A phenylalanine on a β-strand sits in the middle of this site, on a DUF7529 family protein from Halobacteria. Around it lie more hydrophobic side chains, from the same strand, a helix and a loop, along with several arginines. The binder is a nanobody (VHH). All structures here are computed, and each outcome is a prediction drawn from scoring a modeled interface, with nothing measured.

Target sequence: MGSIDDADRADAVASRVRPVWDRVIEDAAATAEAYREDGWDAIVCHPGDVTAVGDADVERADARTGIDVLVPDDEFERVAAAVEGTGAFDEVDVFRAEENGIVFVVAALENTTAETTILVPAYYDVRSAENFLATIAREGELRLHVRPLDCRRVFTFAQDDPSPFLPADGG

Starting nanobody: QLQLVESGGGLVQAGGSLRLSCTASGSVDGAGWFRQGPGKEREFVAYIQVEDGSTYYADSVKGRFTISRDNAKNTLYLQMNSLKSEDTAVYYCAAIVDLMVIDEVWGKGTRVTVSS

Here is the predicted structure of the unmutated complex.
């Protein structure tokens, strides 16, 4: 009973994401072009897997909660080069839409000194994100993890103002 | 790029001991051990914070495993005593560097097999 219901629920989420996701990717590309017109370097990620994680797997010092984003190896190498470069990723601009109970975002992680941005499209299903949202409320920050397929290196971008990533206030 | 290399894995009888080593190519801010048993998800084993030397252990290994570090050699150790068949796993070293973005790096793993 539970495993069949879980599989049906996962298919329902995928069917709600798939029709919107191409538009989100197109919006990220358009956003990247706007940055480039302003003289910035822009790295556009094309995530393969996106997971919103609300529970700590281990002790609190080792918790890896937040949005976990799998990117292709070549894009990860560009992200790594940007992280290792001059300056710091000190700002974020978030473009958010909500459709059919899914929050879609494009996070533009900004290194304002180097004029470089990393654009990370992501999503989460509000209907199943209760633990994720409760964790953010409790911790007061949102972590965005960018990783390659083999997971041998992970970059975590912490946001001390998580509000741009959250669902719109229904009221 | 920071690199981590594990060593010291092998075959050991239940009740025996084994010491794992993990050598980092540079300085780290924290490091630990994780393991993945057959058919299981990767789980936390032990962690040490460089700044203050604080150590943390999973309940399943407390009292049997000891994590330690040699700062001069950038080397992390896991002393594993009173080994059980349940400790059979690939053991991974992981480390973090805080560069305003947390840079988390993992080794390739070293296999430990505990025979009964």
């Amino acid at each position: 009973m539970g495993s069949i219901d879980d599989a049906d629920r996962a298919d329902a989420v995928a069917s709600r994401v798939r029709p919107v996701w191409d538009r989100v990717i197109e919006d990220a590309a358009a956003t990247a072009e706007a940055y480039r017109e302003d003289g910035w370097d822009a790295i556009v990620c094309h995530p393969g897997d996106v997971t919103a994680v609300g529970d700590a797997d281990v002790e609190r010092a080792d918790a890896r909660t937040g949005i976990d984003v799998l990117v292709p190896d070549d894009e990860f190498e560009r992200v790594a080069a940007a992280v290792e470069g001059t300056g710091a990723f000190d700002e974020v601009d978030v473009f958010r839409a909500e459709e059919n109970g899914i929050v879609f975002v494009v996070a533009a992680l900004e290194n304002t000194t180097a004029e470089t941005t990393i654009l990370v499209p992501a999503y989460y299903d509000v209907r199943s994100a209760e633990n994720f949202l409760a964790t953010i409320a409790r911790e007061g920050e949102l972590r965005l993890h960018v990783r390659p397929l083999d997971c041998r290196r992970v970059f975590t971008f912490a946001q001390d103002d998580p509000s741009p990533f959250l669902p719109a206030d229904g009221g | 790029q920071l690199q981590l290399v594990e060593s010291g894995g092998g075959l050991v009888q239940a009740g025996g001991s084994l010491r794992l080593s993990c050598t980092a190519s540079g300085s780290v801010d924290g490091a630990g051990w994780f393991r993945q048993g057959p058919g299981k998800e990767r789980e936390f084993v032990a962690y040490i914070q460089v700044e203050d030397g604080s150590t943390y252990y999973a309940d399943s290994v407390k009292g049997r495993f000891t994590i330690s570090r040699d700062n001069a050699k950038n080397t992390l150790y896991l002393q594993m005593n009173s080994l059980k068949s349940e400790d059979t796993a690939v053991y991974y070293c992981a480390a973090i560097v805080d560069l305003m973005v947390i840079d988390e790096v993992w080794g390739k793993g070293t296999r430990v097999t505990v025979s009964s």

Numbering runs sequentially along each chain and follows no antibody scheme. In the starting model, the nanobody's CDR3 lies along the target strand, with backbone hydrogen bonds from binder I102, E104 and W106 to target T156, V154 and R152, respectively. Binder V101 and D103 face the central phenylalanine, target F155. Every mutation is in the binder and is made on the baseline, the best design up to that point.

D103→I scores far above the starting design. The aspartate forms a salt bridge with target R153 while lying against target F155. Isoleucine gives up the salt bridge, keeps F155 and also reaches target V83 on the helix. This spot is probably better served by covering a hydrophobic surface than by pairing a charge, since a carboxylate is costly to shield from water. I103 becomes part of the baseline.

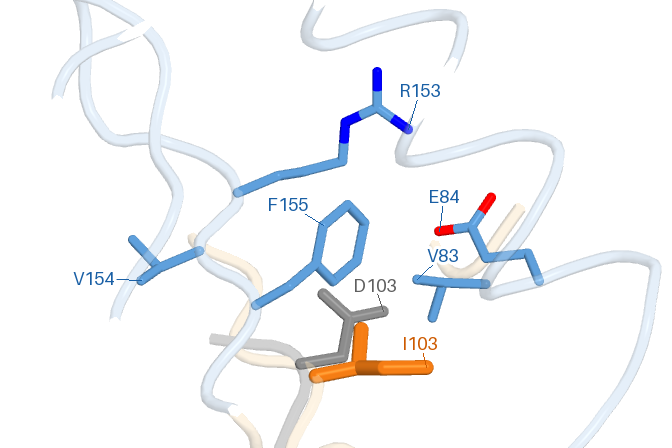
D103→I beside target V83, R153 and F155, with the old side chain in gray, the new one in orange and target residues in blue. Only one of the repeated predictions is pictured each time, with dashes for its possible hydrogen bonds; a bond that most other predictions lack is treated as absent in the text.

With I103→H, the design scores far below the baseline. Where isoleucine rests on target V83 and F155, the histidine variant cannot be placed reliably, so its contacts are unknown. A flat, polar ring is plausibly a poor substitute for an aliphatic side chain here. I103 stays.

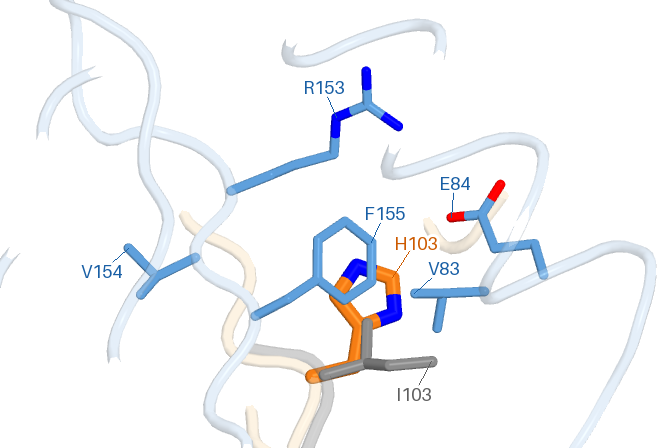
I103→H, shown with target V83, R153 and F155.

The combination of V101→L, I102→Y and E104→R scores far below the baseline and yields no dependable model of the complex. In the baseline, V101 nestles among target V83, F89, F155 and F157, I102 pairs its backbone with target T156, and E104 forms a salt bridge with target R64. An arginine at 104 would bring like charges together, but any of the three mutations could contribute.

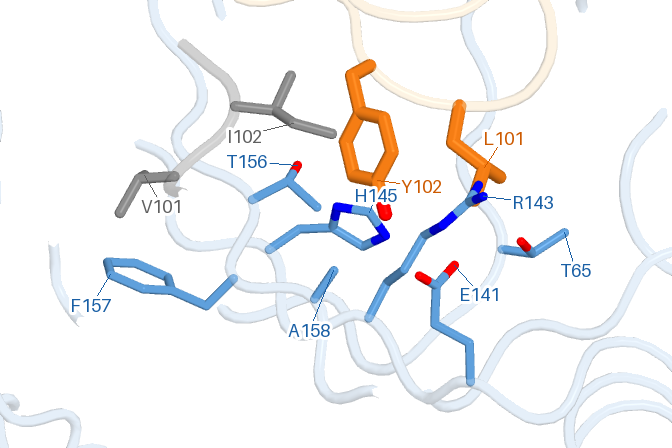
V101→L and I102→Y laid onto the baseline's pose, near target H145, T156 and F157.

M100→L scores below the baseline. Methionine lies across target A88 and D90, where a loop runs into a strand, while leucine touches only A88. The shorter, branched side chain may be less able to follow this surface, and the baseline keeps M100.

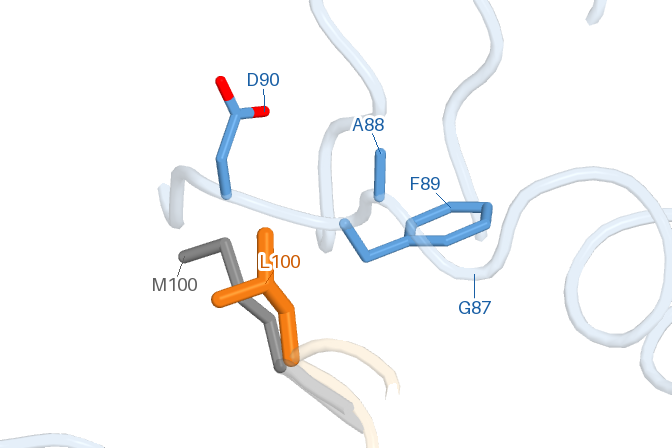
M100→L next to target A88, F89 and D90.

Making I103→V, E104→A and V105→I together gives a design that scores far below the baseline. Its placement on the target is uncertain, leaving only the old contacts to reason from. Valine would have less reach toward target V83 and F155, alanine cannot pair with target R64, and isoleucine adds bulk where V105 meets target R153. Their separate costs cannot be read from this design.

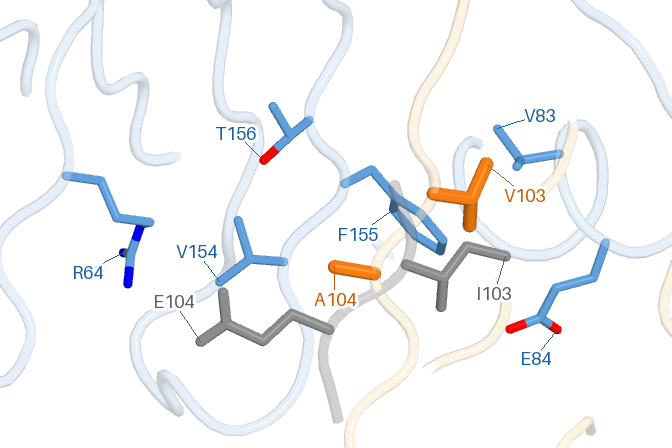
I103→V and E104→A with target R64, V83, V154 and F155.

A design carrying V50→L and M100→Q scores above the baseline. Position 50 makes no lasting contact with the target as either residue. Glutamine at 100 stays against target A88 but lacks methionine's contact with target D90, and elsewhere the salt bridge from binder E41 to target R60 disappears. The contacts do not explain the gain, and neither mutation can take sole credit. Both are carried forward.

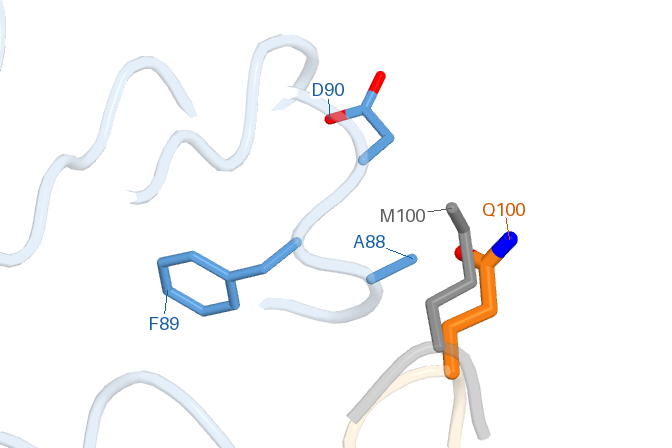
M100→Q alongside target A88, F89 and D90.

L99→V, V101→Y and I103→F together score far below the baseline, with no trustworthy bound arrangement. L99 only grazes target A88, whereas V101 and I103 sit side by side on target V83 and F155. Two aromatic rings in place of these compact side chains may overfill the patch and push the paired strands apart.

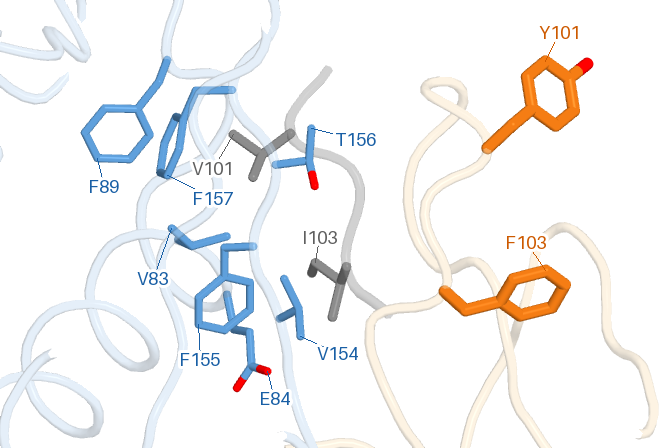
V101→Y and I103→F superimposed on the baseline's pose, with target V83, F89, F155 and F157.

On its own, V101→L scores far below the baseline. Valine fits among target V83, F89, F155 and F157, but with leucine the prediction no longer settles on a complex. Both residues are hydrophobic, so shape is the likely issue: leucine is longer and lacks the β-branching that suits an extended backbone. This mutation alone could account for the drop in the earlier design that contains it.

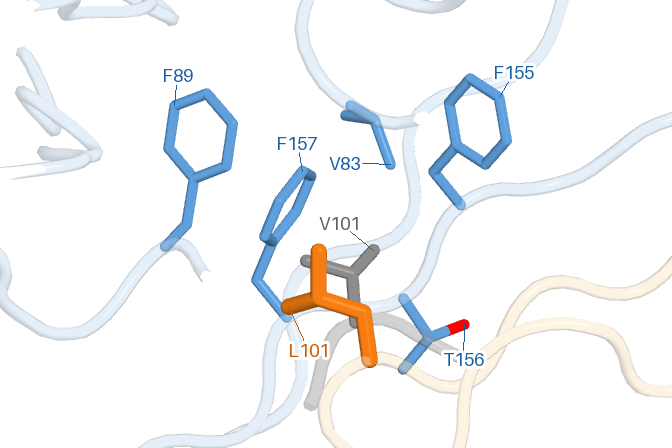
V101→L amid target V83, F89, F155 and F157.

The I102→Y design scores below the baseline. The backbone hydrogen bond to target T156 survives, and the tyrosine adds packing against that same residue, so the contacts offer no clear reason for the loss. Touching more of the target does not by itself improve predicted binding, and I102 is retained.

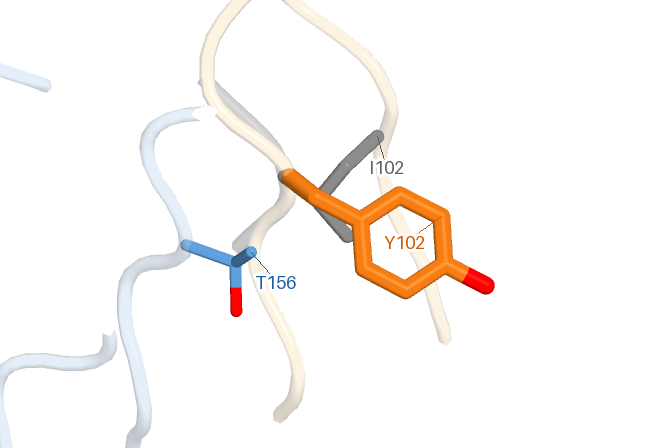
I102→Y opposite target T156.

With Q100→Y, I102→S and E104→V, the nanobody scores far below the baseline and has no well-defined position on the target. The original residues supply contact with target A88, backbone pairing with target T156 and V154, and the salt bridge to target R64. Valine cannot make that bridge, and serine favors a strand less than isoleucine does. Either could matter, as could the bulk of tyrosine.

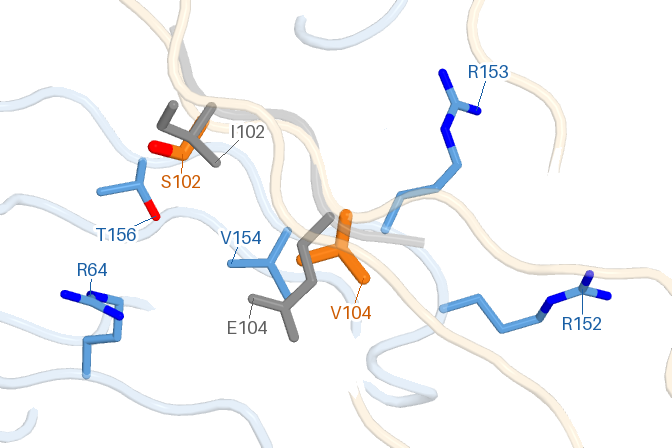
E104→V and I102→S near target R64, V154 and T156.

Pairing Q100→M with I103→Y scores below the baseline. Position 100 touches target A88 either way. Tyrosine at 103 keeps target F155 but trades target V83 for target R153, which suggests that the ring covers the helix side of the patch less well than isoleucine. The return to methionine may share in the loss.

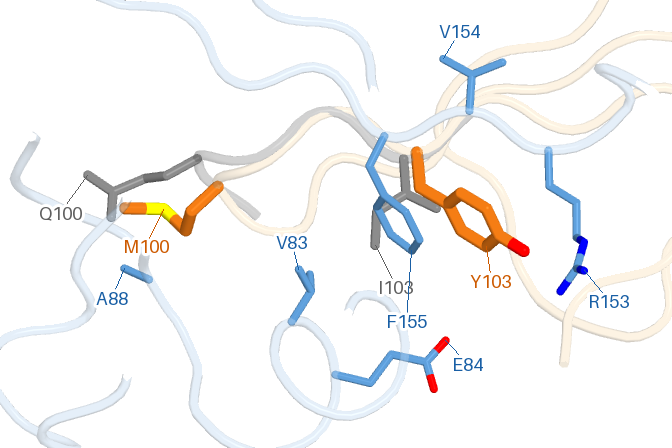
I103→Y and Q100→M with target V83, A88, R153 and F155.

V101→Q, I102→H and E104→F, made at once, score far below the baseline. The modeled complex is too uncertain to give new contacts. Glutamine would put a polar amide among target V83, F89, F155 and F157, and phenylalanine would remove the charge that pairs with target R64. Both are plausible costs, while the effect of histidine opposite target T156 is unresolved.

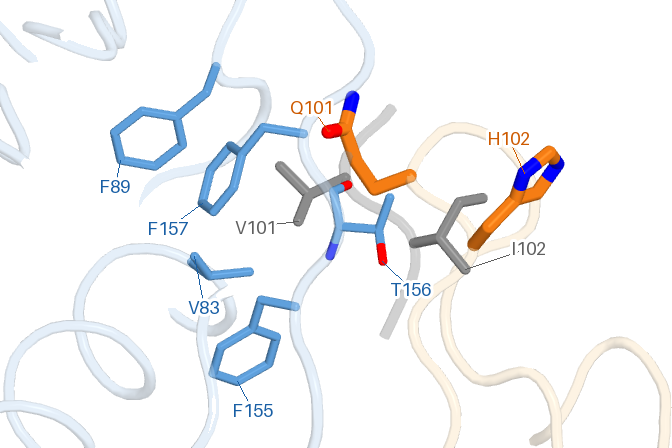
V101→Q and I102→H placed on the baseline's pose, beside target V83, F89, F155, T156 and F157.

The design with Q49→E, L99→V and Q100→N scores above the baseline. Position 49 has no persistent target contact before or after, and valine at 99 brushes target A88 just as leucine does. Asparagine at 100 keeps the packing on A88 and adds a hydrogen bond to the backbone of target F89. The shorter amide seems better placed for that bond, a reasonable explanation although no design isolates it. All three mutations enter the baseline.

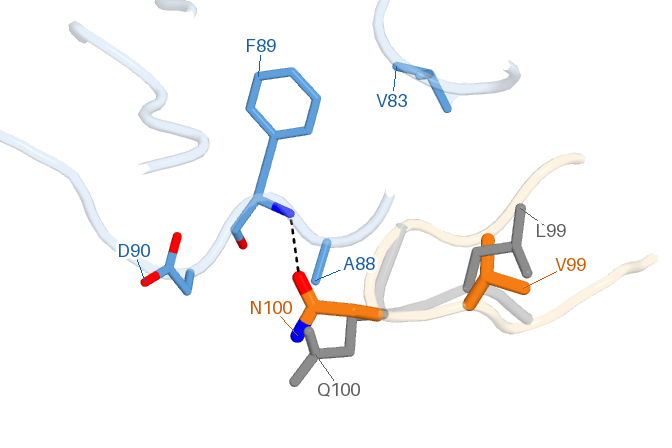
Q100→N and L99→V by target A88, F89 and D90.

E104→A alone scores far below the baseline, and the nanobody loses any reliable placement. Glutamate forms the salt bridge with target R64, lies against target V154 and pairs with its backbone. Alanine could still offer the backbone bond, so the loss points to the side chain, through its charge, its packing or both. This fits the large drops in all the earlier designs that replace E104.

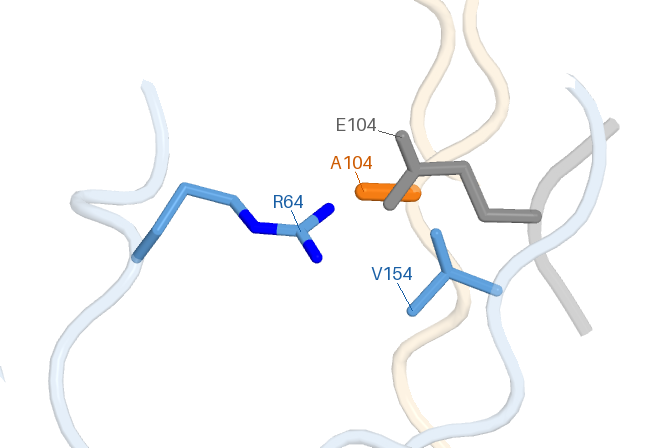
E104→A facing target R64 and V154.

V101→F scores far below the baseline. The ring still contacts target V83, F89 and F157, but it loses target F155 and picks up target A88. It appears too large for valine's place and shifts toward the loop. As with leucine, extra hydrophobic bulk does not seem to make up for a poorer fit.

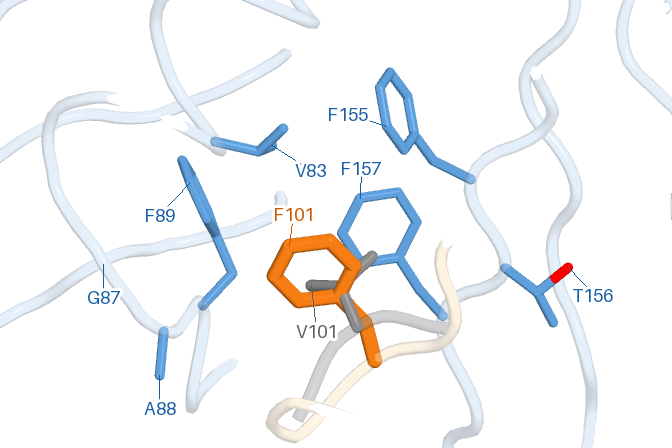
V101→F among target V83, A88, F89, F155 and F157.

Combining N100→Y with V101→T gives a design that scores far below the baseline. Tyrosine remains on target A88 without the hydrogen bond to the target F89 backbone. Threonine keeps target V83 and F157 but loses F89 and F155. It has nearly valine's shape, so its hydroxyl may be unwelcome in this nonpolar pocket, though the two mutations cannot be weighed separately.

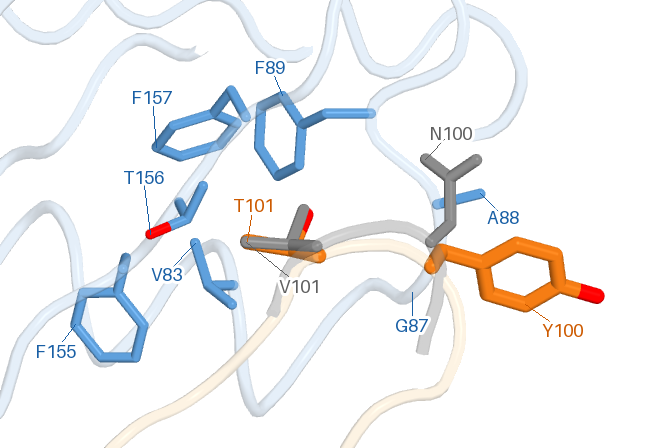
V101→T and N100→Y with target V83, A88, F89, F155 and F157.

G53→D with V99→G scores about level with the baseline. Neither residue at 53 engages the target consistently. Glycine at 99 gives up a glancing contact with target A88, while binder N100 gains packing against target F89. The side chain at 99 seems to contribute little, and the baseline is unchanged.

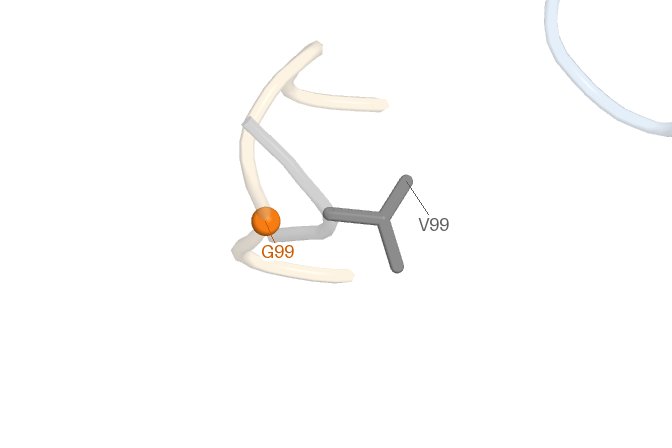
V99→G, with no target residue near enough to draw.

With D98→Y and V99→Q, the design scores much the same as the baseline. Position 98 has no stable target contact as aspartate or tyrosine, and glutamine at 99 loses the light touch on target A88. Binder I103 also slips away from target V83 without an evident penalty, so that contact alone is unlikely to explain isoleucine's advantage. Neither mutation is kept.

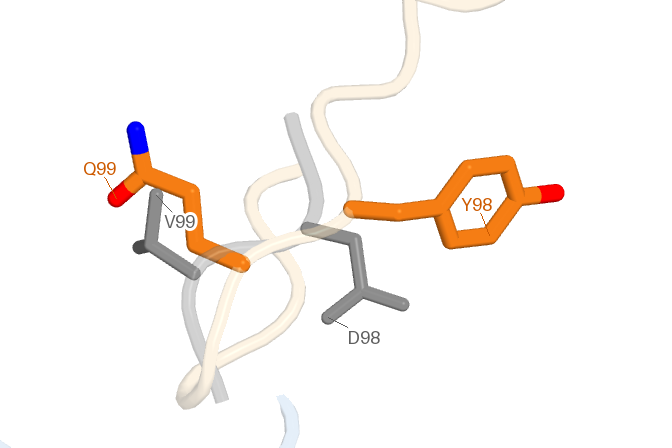
V99→Q and D98→Y, with no target residue within drawing distance.

The best design overall carries Q49→E, V50→L, L99→V, M100→N and D103→I relative to the start. It scores far above the starting nanobody, and its interface is predicted with confidence.

Final nanobody: QLQLVESGGGLVQAGGSLRLSCTASGSVDGAGWFRQGPGKEREFVAYIELEDGSTYYADSVKGRFTISRDNAKNTLYLQMNSLKSEDTAVYYCAAIVDVNVIIEVWGKGTRVTVSS

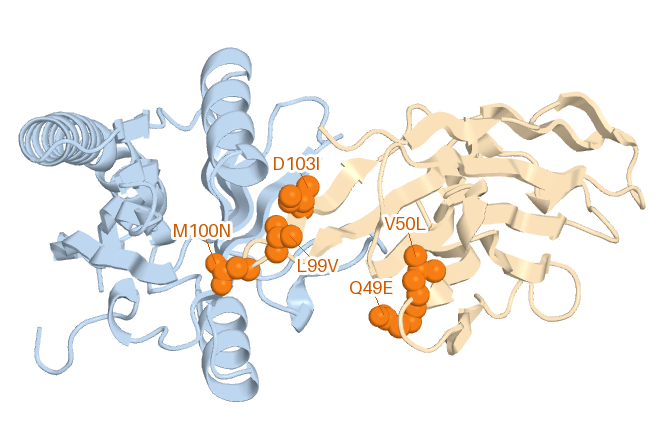
The whole final complex, with the target in pale blue, the binder in pale orange and side chains that differ from the start as orange spheres.

The predictions favor a binder that pairs its backbone with the target strand, through binder positions 102, 104 and 106, and sets closely fitting aliphatic side chains on the patch around target F155. At binder 101 they favor valine, among target V83, F89, F155 and F157, and at 103 they favor isoleucine. Binder 104 is best left as glutamate, opposite target R64. Isoleucine is preferred to tyrosine at 102, and asparagine at 100 offers a hydrogen bond to the target F89 backbone, though its benefit is seen only alongside other mutations.

Around this core, binder Q1 and V105 meet target R153, binder W106 and K108 meet target R152, and binder F34, E41 and R42 lie on the target loop from R60 to D62, with the E41 salt bridge present again in the final model. None of these is varied alone, so their importance is unknown. Binder positions 53, 98 and 99 appear tolerant. For predicted binding, the things to avoid are larger or polar residues at 101, aspartate, histidine and probably other rings at 103, and any loss of the acidic side chain at 104.